# Mutating a nanobody against virus protein phiCh1-VP15

The target is the virus protein phiCh1-VP15, possibly a single domain of it.

Target sequence: MIDNYEDRNREQTLNAAGDFSGDRLEEFLEYEREHKNRKTVIEPLERELLTVTTTGRNYVAGLWFDSMSEEKVVRRTTRVEQAIEREELREVD

Starting nanobody, numbered sequentially along the chain: DVQLVESGGGVVQPGGSLRLSCVASGYNLSRYSQGWYRQAPGKEREKVAHIFLGGLTDYADSAKGRFTISRDESKNTVYLQMNSLRPEDTAAYYCRASRYSRKIEYWGQGTLVTVSS

Folding the sequences together gives this model.
């Protein structure tokens, strides 16, 4: 999952997860919960996850949606936030 | 409607092997993590093996080297190959499917494994 996971402290773990995409970040969060289960790692990283859907277009912010009912788990990025602000994506709780 | 159905449990001698199957319906395996858990009488349920969303596998210390989790997406089925079985492996074995970001989990009804001479 993350190289040297057992030896990494909170800060080292957060830094190692800094480049994870939405799917990989979600996989890592599940891994952390099943192992060290550190809230100080989980909570910051959970804030980086969003569930989104398209408001109409099939291709939005680098994401392909098959339909308006498809939901995707993505990492919070400037591109995604701008798409939400422009109402091209909608955040799903 | 999501359903998980375990099979393949039974009675086996120490040192024997069993292959457990968990047939899923109502979802695609590739969209969830899956795992096997077990509960012996009077004990808490414990993880045996897990396949994470991206396909990484993980095992409890008691299972490493003896058990192998796998899945066949074409049959929507998760397997647990159990080799070199010991009396302490006797338990009810449960299949679990989960998706962390949606706080969803599903459990099967379990299949009983008894290892005795």
């Amino acid at each position: 999952m993350i190289d040297n996971y057992e030896d990494r402290n909170r800060e080292q773990t957060l830094n190692a997860a800094g480049d994870f995409s939405g799917d990989r970040l979600e996989e890592f969060l599940e891994y952390e919960r099943e192992h060290k289960n550190r809230k100080t790692v989980i909570e910051p990283l959970e804030r980086e996850l969003l569930t989104v859907t398209t408001t109409g277009r099939n291709y939005v912010a680098g994401l392909w949606f098959d339909s308006m009912s498809e939901e995707k788990v993505v990492r919070r990025t400037t591109r995604v936030e701008q798409a939400i602000e422009r109402e091209e994506l909608r955040e799903v709780d | 409607d999501v359903q998980l159905v375990e099979s393949g449990g039974g009675v086996v001698q120490p040192g024997g092997s069993l292959r457990l199957s968990c047939v899923a319906s109502g979802y695609n395996l590739s969209r969830y993590s899956q795992g096997w858990y077990r509960q012996a009488p009077g004990k808490e349920r414990e993880k045996v093996a897990h396949i994470f969303l991206g396909g990484l596998t993980d095992y409890a210390d008691s299972a490493k080297g003896r058990f192998t989790i796998s899945r066949d997406e074409s049959k929507n089925t998760v397997y647990l190959q159990m080799n070199s079985l010991r009396p302490e492996d006797t338990a009810a074995y449960y299949c679990r499917a989960s998706r962390y970001s949606r706080k969803i989990e599903y459990w099967g009804q379990g299949t009983l494994v008894t290892v005795s001479s």

All structures and binding effects described here are predicted by computation, and none has been measured.

## Step 1: S101M

Problem: In the starting nanobody, what does S101M in CDR3 do to predicted affinity?

Solution: Predicted affinity rises. The binder's Ser101 hydrogen-bonds to the target's Glu26 through both backbone and side chain. Met101 keeps the backbone bond and the packing against Glu26, and also reaches the target's strand residues Leu49 and Val73. This hydrophobic contact probably outweighs the lost bond. The mutant becomes the parent, the best design so far and the basis for the next mutation.

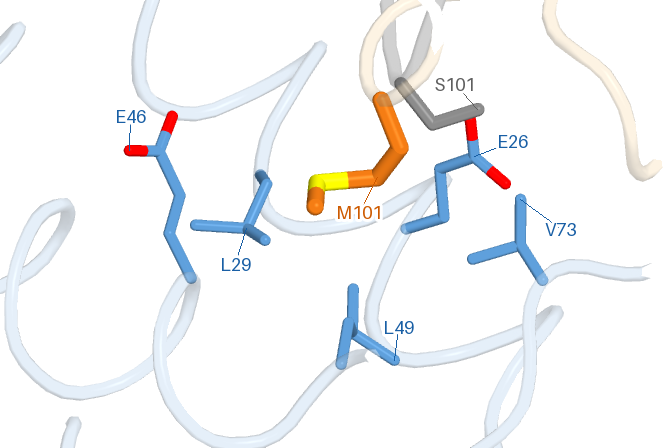
S101M near the target's Glu26, Leu49 and Val73, with the old side chain gray, the new one orange and target residues blue. Dashes in these pictures mark polar contacts in a single prediction; the text goes by what most predictions agree on, which may be fewer bonds.

## Step 2: F52K

Problem: How does the parent respond to F52K, which puts a positive charge in CDR2?

Solution: Predicted affinity falls sharply. The binder's Phe52 rests against Glu27, Glu30 and Tyr31 on a target helix. The lysine mutant cannot be placed reliably, so its contacts are unknown, but a flexible charged chain is plausibly a poor substitute for a flat ring, even beside glutamates. Phe52 stays.

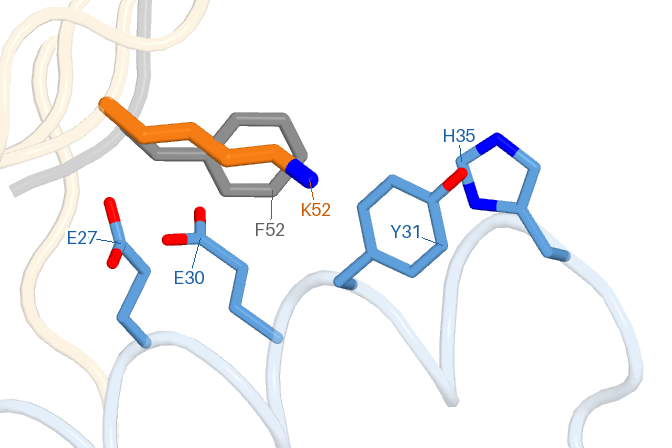
F52K laid onto the parent's pose, with the target's Glu27, Glu30, Tyr31 and His35.

## Step 3: S98W

Problem: What follows when S98W enlarges a small CDR3 residue?

Solution: The nanobody is more likely to bind, by the model. Its Ser98 only grazes the target's Glu30, whereas Trp98 lies against that residue and hydrogen-bonds to it. The indole's broad face and NH donor apparently more than offset the loss of the binder's His50 bond to Glu30. S98W is carried forward.

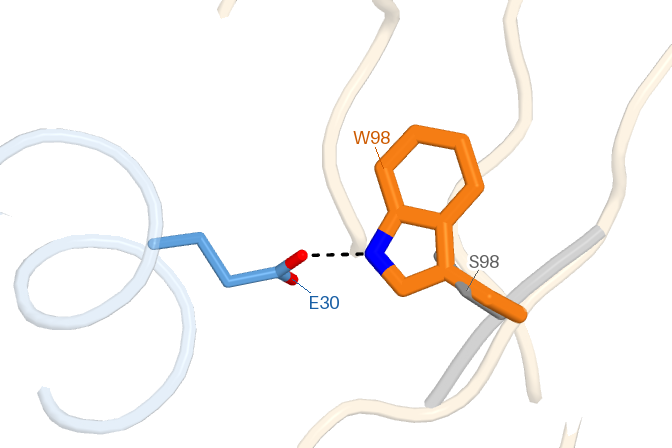
S98W beside the target's Glu30.

## Step 4: Y100W

Problem: Does exchanging one aromatic for another in CDR3, with Y100W, make a difference?

Solution: Predicted affinity holds steady. The binder's Tyr100 contacts the target's Glu26, Leu29, Glu30 and Arg33, and both packs against and hydrogen-bonds to Glu46. Trp100 retains the Arg33 contact and the Glu46 bond, and adds a backbone bond to Glu30. Elsewhere, the binder's Leu53 gains packing while its Lys47 loses a salt bridge, so gains and losses may cancel. The parent is retained.

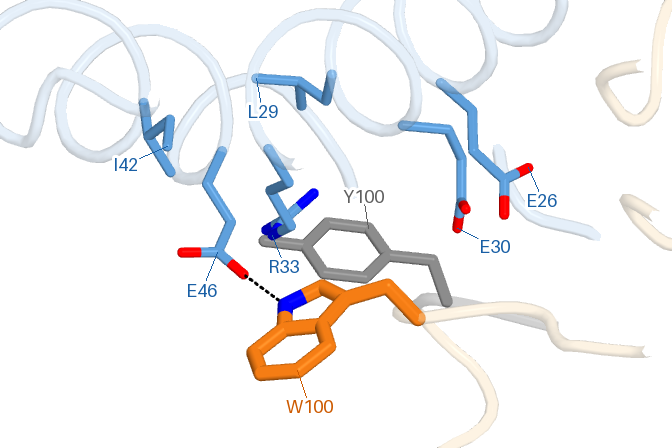
Y100W among the target's Glu26, Leu29, Glu30, Arg33 and Glu46.

## Step 5: G54S

Problem: G54S gives a CDR2 glycine a small polar side chain. What is the effect?

Solution: Predicted affinity falls. The binder's Gly54 bonds to the target's Glu27 through its backbone. Ser54 also hydrogen-bonds to Glu27, but neighboring Gly55 loses its own backbone bond there, and Phe52 and Leu56 lose contact with the target's Tyr31 and Ile2, respectively. The loop may need glycine's flexibility to fit around Glu27. Gly54 stays.

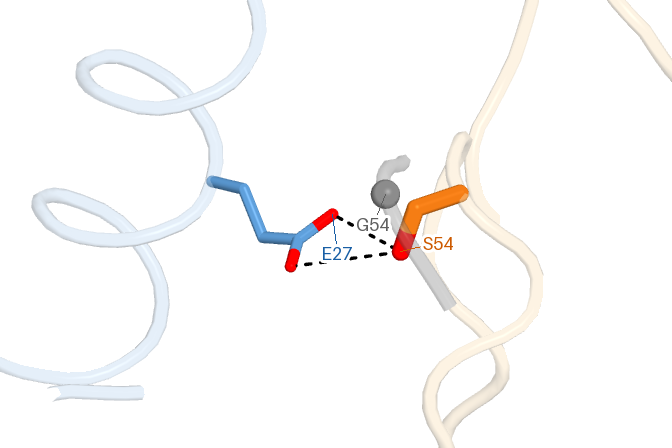
G54S next to the target's Glu27.

## Step 6: Q34S

Problem: How does the nanobody fare with Q34S in CDR1?

Solution: It is about as likely to bind as the parent, by the model. Neither Gln34 nor Ser34 of the binder touches the target consistently, which probably explains the indifference. The mutation is not kept.

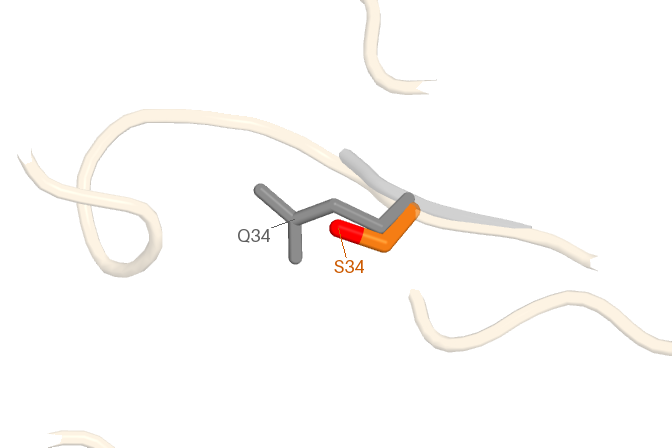
Q34S, with no target residue close enough to be drawn.

## Step 7: D58Y

Problem: What happens when D58Y replaces an acidic CDR2 residue with an aromatic one?

Solution: There is a large fall in predicted affinity. The binder's Asp58 sits near the like-charged Glu34 of the target, but also hydrogen-bonds to His35 in the adjoining loop. Tyr58 removes the repulsion and leans on Glu34, yet loses the His35 bond. That bond, or aspartate's compact size, seems to matter more. Asp58 stays.

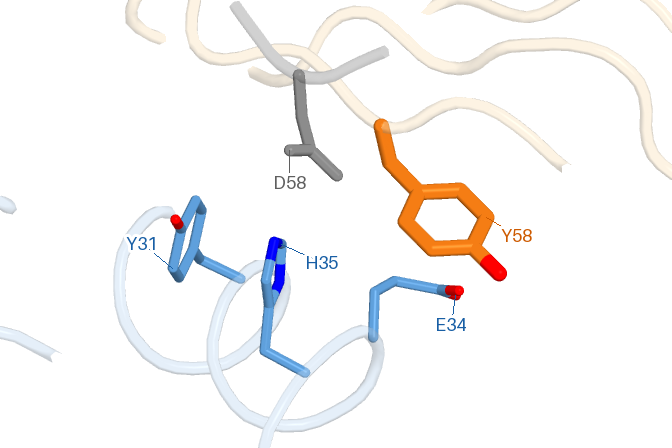
D58Y with the target's Tyr31, Glu34 and His35.

## Step 8: F52Y+G54S

Problem: F52Y+G54S adds two hydroxyl groups to CDR2. How does the pair compare with the parent?

Solution: Predicted affinity falls steeply. In the parent, Phe52 now covers the target's Glu27, Glu30, Tyr31 and Glu34, while Tyr52 covers only the first two. The binder's Ser54 bonds to Glu27 through backbone and side chain, but Gly55 and Leu56 lose their backbone bonds to it. G54S is unfavorable alone and probably contributes, though F52Y's own effect is not isolated. Neither is kept.

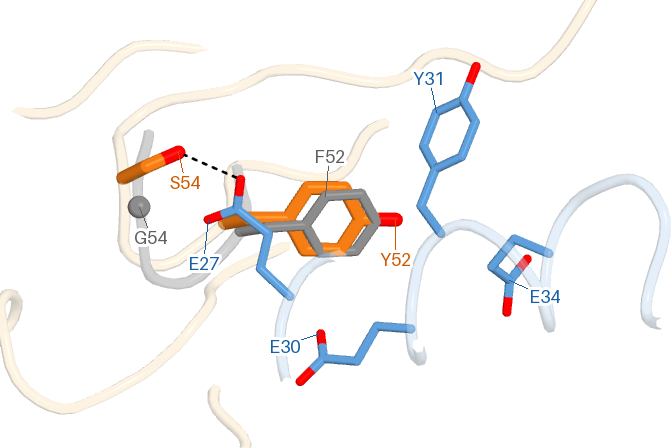
F52Y+G54S beside the target's Glu27, Glu30, Tyr31 and Glu34.

## Step 9: F52R+D58Y

Problem: What results from F52R+D58Y, which makes CDR2 more positive?

Solution: By the model, this mutant is far less likely to bind. The pose shifts, and the binder's Arg52 forms salt bridges with the target's Asp23, Glu26 and Glu30, while Tyr58 has no lasting contact. The binder's Ser33 loses its bond to Glu30, and Gly54 and Gly55 lose theirs to Glu27. D58Y is already costly alone, so arginine's share is unclear, but its salt bridges do not rescue the pair. The parent stands.

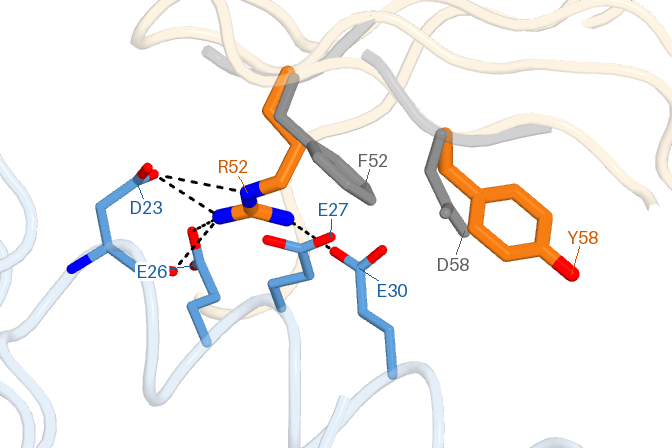
F52R+D58Y with the target's Asp23, Glu26, Glu27 and Glu30, the old binder laid onto the new pose.

## Step 10: F52W

Problem: How does a larger CDR2 ring, introduced by F52W, perform?

Solution: Predicted affinity falls a long way. No dependable pose emerges to compare with the fit of the binder's Phe52 against the target's Glu27, Glu30, Tyr31 and Glu34. Aromatic character alone is evidently insufficient, and the double ring may be too bulky. The mutation is dropped.

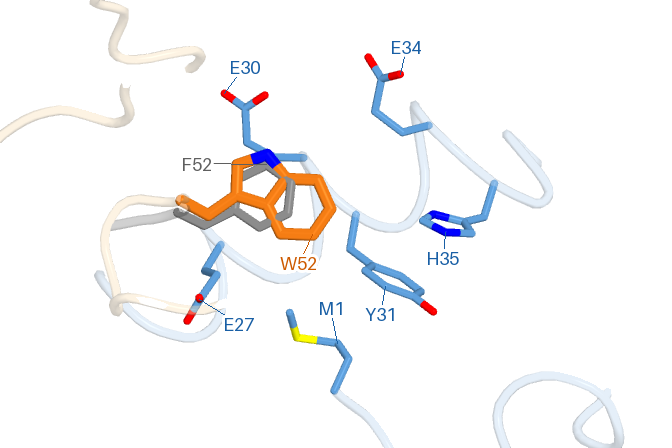
F52W with the target's Glu27, Glu30, Tyr31 and Glu34.

## Step 11: S33M

Problem: What does the longer, nonpolar side chain of S33M do in CDR1?

Solution: It makes the nanobody much less likely to bind, by the model. The binder's Ser33 hydrogen-bonds to the target's Glu30. Methionine cannot donate that bond and needs more room, either of which could explain why the mutant has no reliable pose. Ser33 stays.

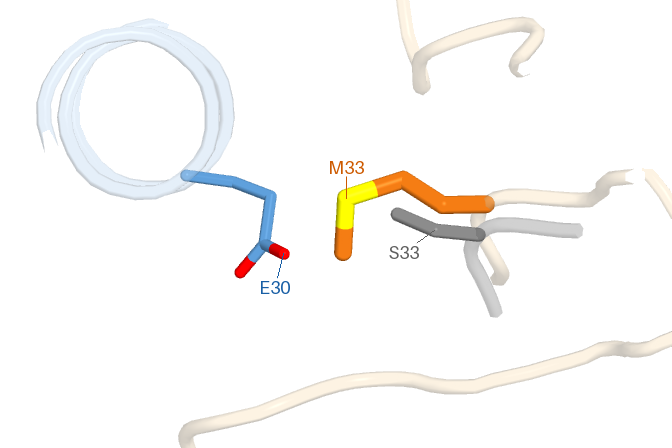
S33M near the target's Glu30.

## Step 12: Y100A

Problem: Y100A trims a CDR3 ring down to a methyl group. What is the result?

Solution: Predicted affinity is essentially unchanged. The binder's Ala100 gives up most of tyrosine's packing and its bond to the target's Glu46, but still touches Arg33 and gains a backbone bond to Glu30. A salt bridge to the target's Glu34 now comes from the binder's Arg96 instead of Lys47. Together with Y100W, this suggests that tyrosine's many contacts are replaceable. The parent is retained.

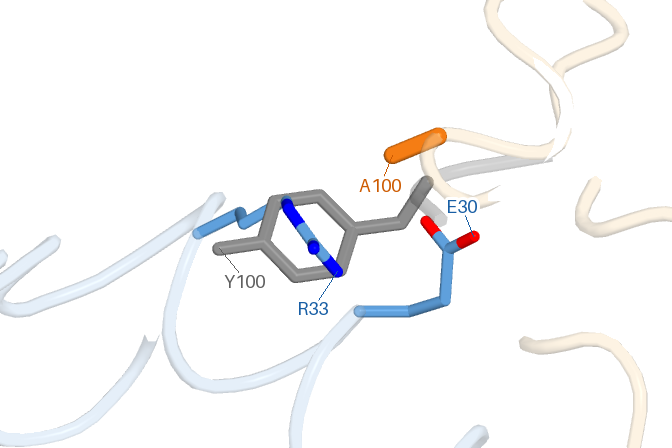
Y100A with the target's Glu30 and Arg33, the old binder laid onto the new pose.

## Step 13: G54N+W98K

Problem: What is the combined effect of G54N+W98K, one mutation in CDR2 and one in CDR3?

Solution: Predicted affinity falls heavily, and the binding pose is uncertain. The pair replaces the binder's Gly54, whose backbone bonds to the target's Glu27, and removes the Trp98 ring from Glu30. Earlier steps favor both original residues, so either loss could be responsible. Neither mutation is kept.

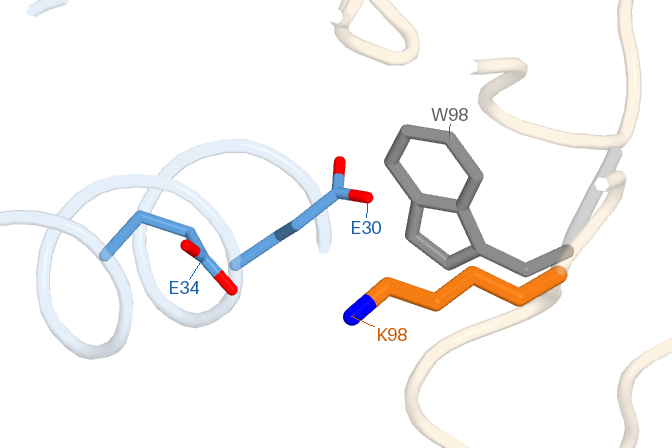
The W98K mutation with the target's Glu30 and Glu34.

## Step 14: F52V+L53K

Problem: How do the neighboring CDR2 mutations F52V+L53K affect the nanobody?

Solution: The model rates it far less likely to bind and finds no convincing placement. In the parent, Phe52 lies along the target helix and Leu53 touches the target's Asp23. Valine offers less surface than the ring, and lysine trades a hydrophobic group for a charge, but their effects cannot be separated. The parent stands.

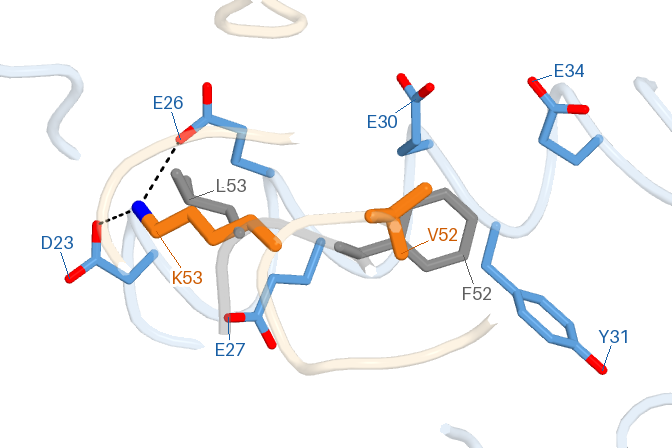
F52V+L53K with the target's Asp23, Glu26, Glu27, Glu30, Tyr31 and Glu34.

## Step 15: S33V

Problem: What happens with S33V, a compact nonpolar substitution in CDR1?

Solution: Predicted affinity falls sharply, with no trustworthy pose. Valine is much shorter than methionine, but it too lacks the hydroxyl through which the binder's Ser33 bonds to the target's Glu30. The two results suggest that this position needs a hydrogen-bond donor, a very small side chain, or both. Ser33 stays.

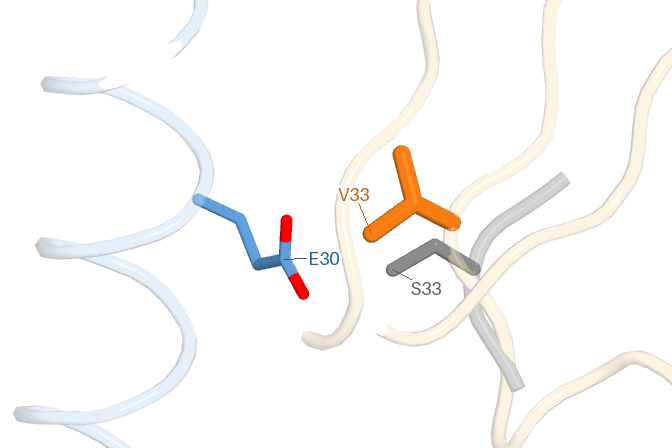
S33V near the target's Glu30.

## Step 16: F52Y+Y100H

Problem: F52Y+Y100H changes one ring in CDR2 and another in CDR3. How does it compare with the parent?

Solution: Predicted affinity rises. The binder's Tyr52 preserves phenylalanine's packing against the target's Glu27, Glu30, Tyr31 and Glu34. The binder's His100 lets go of Glu46, but rests on Glu30 and Arg33, bonds to Glu30 through its backbone, and hydrogen-bonds to Glu34. The Trp100 and Ala100 mutants lack that Glu34 bond, making it a plausible contributor, although neither mutation is tested alone. Tyrosine evidently can fit at position 52 when Gly54 is intact. Both mutations enter the parent.

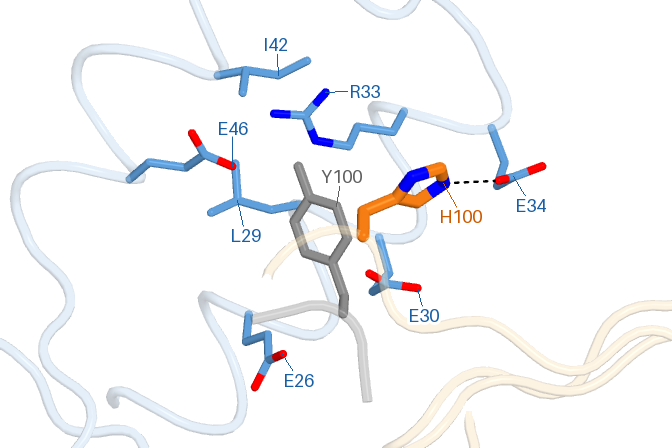
The Y100H mutation with the target's Glu30, Arg33, Glu34 and Glu46.

## Step 17: L53R

Problem: What does L53R, a positive charge in CDR2, do to the new parent?

Solution: The mutant is less likely to bind, by the model. The binder's Leu53 now lies across the target's Glu26, Glu27 and Glu30. Arg53 exchanges this packing for salt bridges to Asp23 and Glu26, while the binder's Ser33 loses its Glu30 bond and Tyr52 loses contact with Glu34. The charge pairs apparently cannot make up for the looser fit. Leu53 stays.

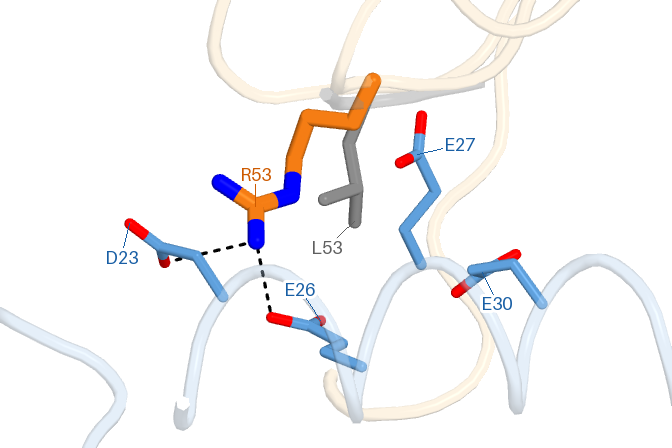
L53R with the target's Asp23, Glu26, Glu27 and Glu30.

## Step 18: L56F

Problem: How does predicted affinity respond when L56F puts a ring in place of a CDR2 leucine?

Solution: It stays about level. The binder's Leu56 touches the target's Ile2, Glu27 and Tyr31, whereas Phe56 touches Met1 and Tyr31. Both keep a backbone bond to Glu27, so this looks like an even exchange of hydrophobic contacts. Leu56 is retained.

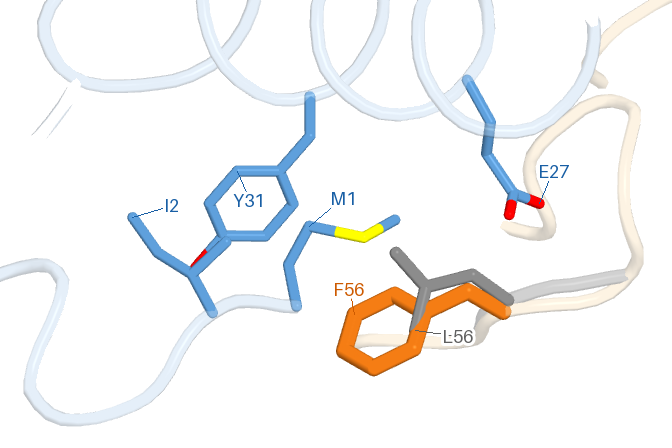
L56F with the target's Met1, Ile2, Glu27 and Tyr31.

## The resulting design

The best design is the parent from step 16, carrying F52Y+S98W+Y100H+S101M. Its predicted affinity is far above that of the starting nanobody, though its interface is modelled with only moderate confidence.

Final sequence: DVQLVESGGGVVQPGGSLRLSCVASGYNLSRYSQGWYRQAPGKEREKVAHIYLGGLTDYADSAKGRFTISRDESKNTVYLQMNSLRPEDTAAYYCRAWRHMRKIEYWGQGTLVTVSS

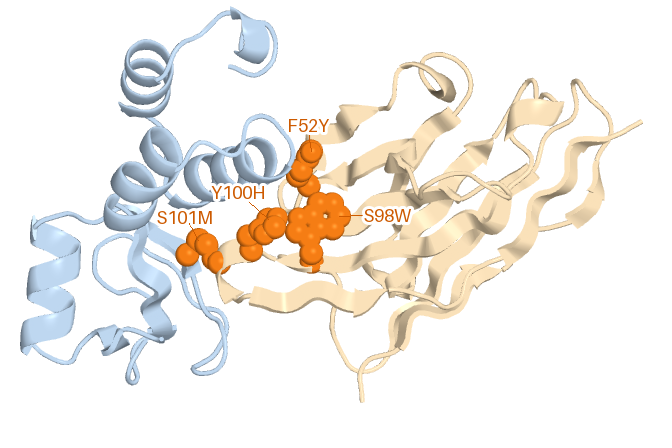
The whole final complex, with the target pale blue, the binder pale orange and side chains that differ from the start as orange spheres.

## What this target wants from a binder

The predictions favor close packing and hydrogen bonding along the target's acidic helix, around Glu26, Glu27, Glu30, Tyr31 and Glu34.

In the binder's CDR1, they favor serine at position 33 to bond with Glu30. In CDR2, they favor a single aromatic ring at 52, leucine at 53, glycine at 54 so that the loop's backbone can hold Glu27, and aspartate at 58 to reach His35. Position 56 accepts leucine or phenylalanine.

In CDR3, tryptophan at 98 supplies a ring and a donor for the target's Glu30 and Glu34, and methionine at 101 adds hydrophobic contact near Val73. Position 100 is tolerant, with histidine favored in combination with Tyr52.

The predictions argue against nonpolar replacements for the binder's Ser33, a side chain at 54, tryptophan at 52 and tyrosine at 58. The binder's Arg31, Arg96, Arg99 and Arg102 all form modelled salt bridges, yet every mutant that puts lysine or arginine at 52, 53 or 98 has lower predicted affinity. Even on this acidic surface, the model favors keeping well-fitted rings and hydrophobic side chains over trading them for positive charge.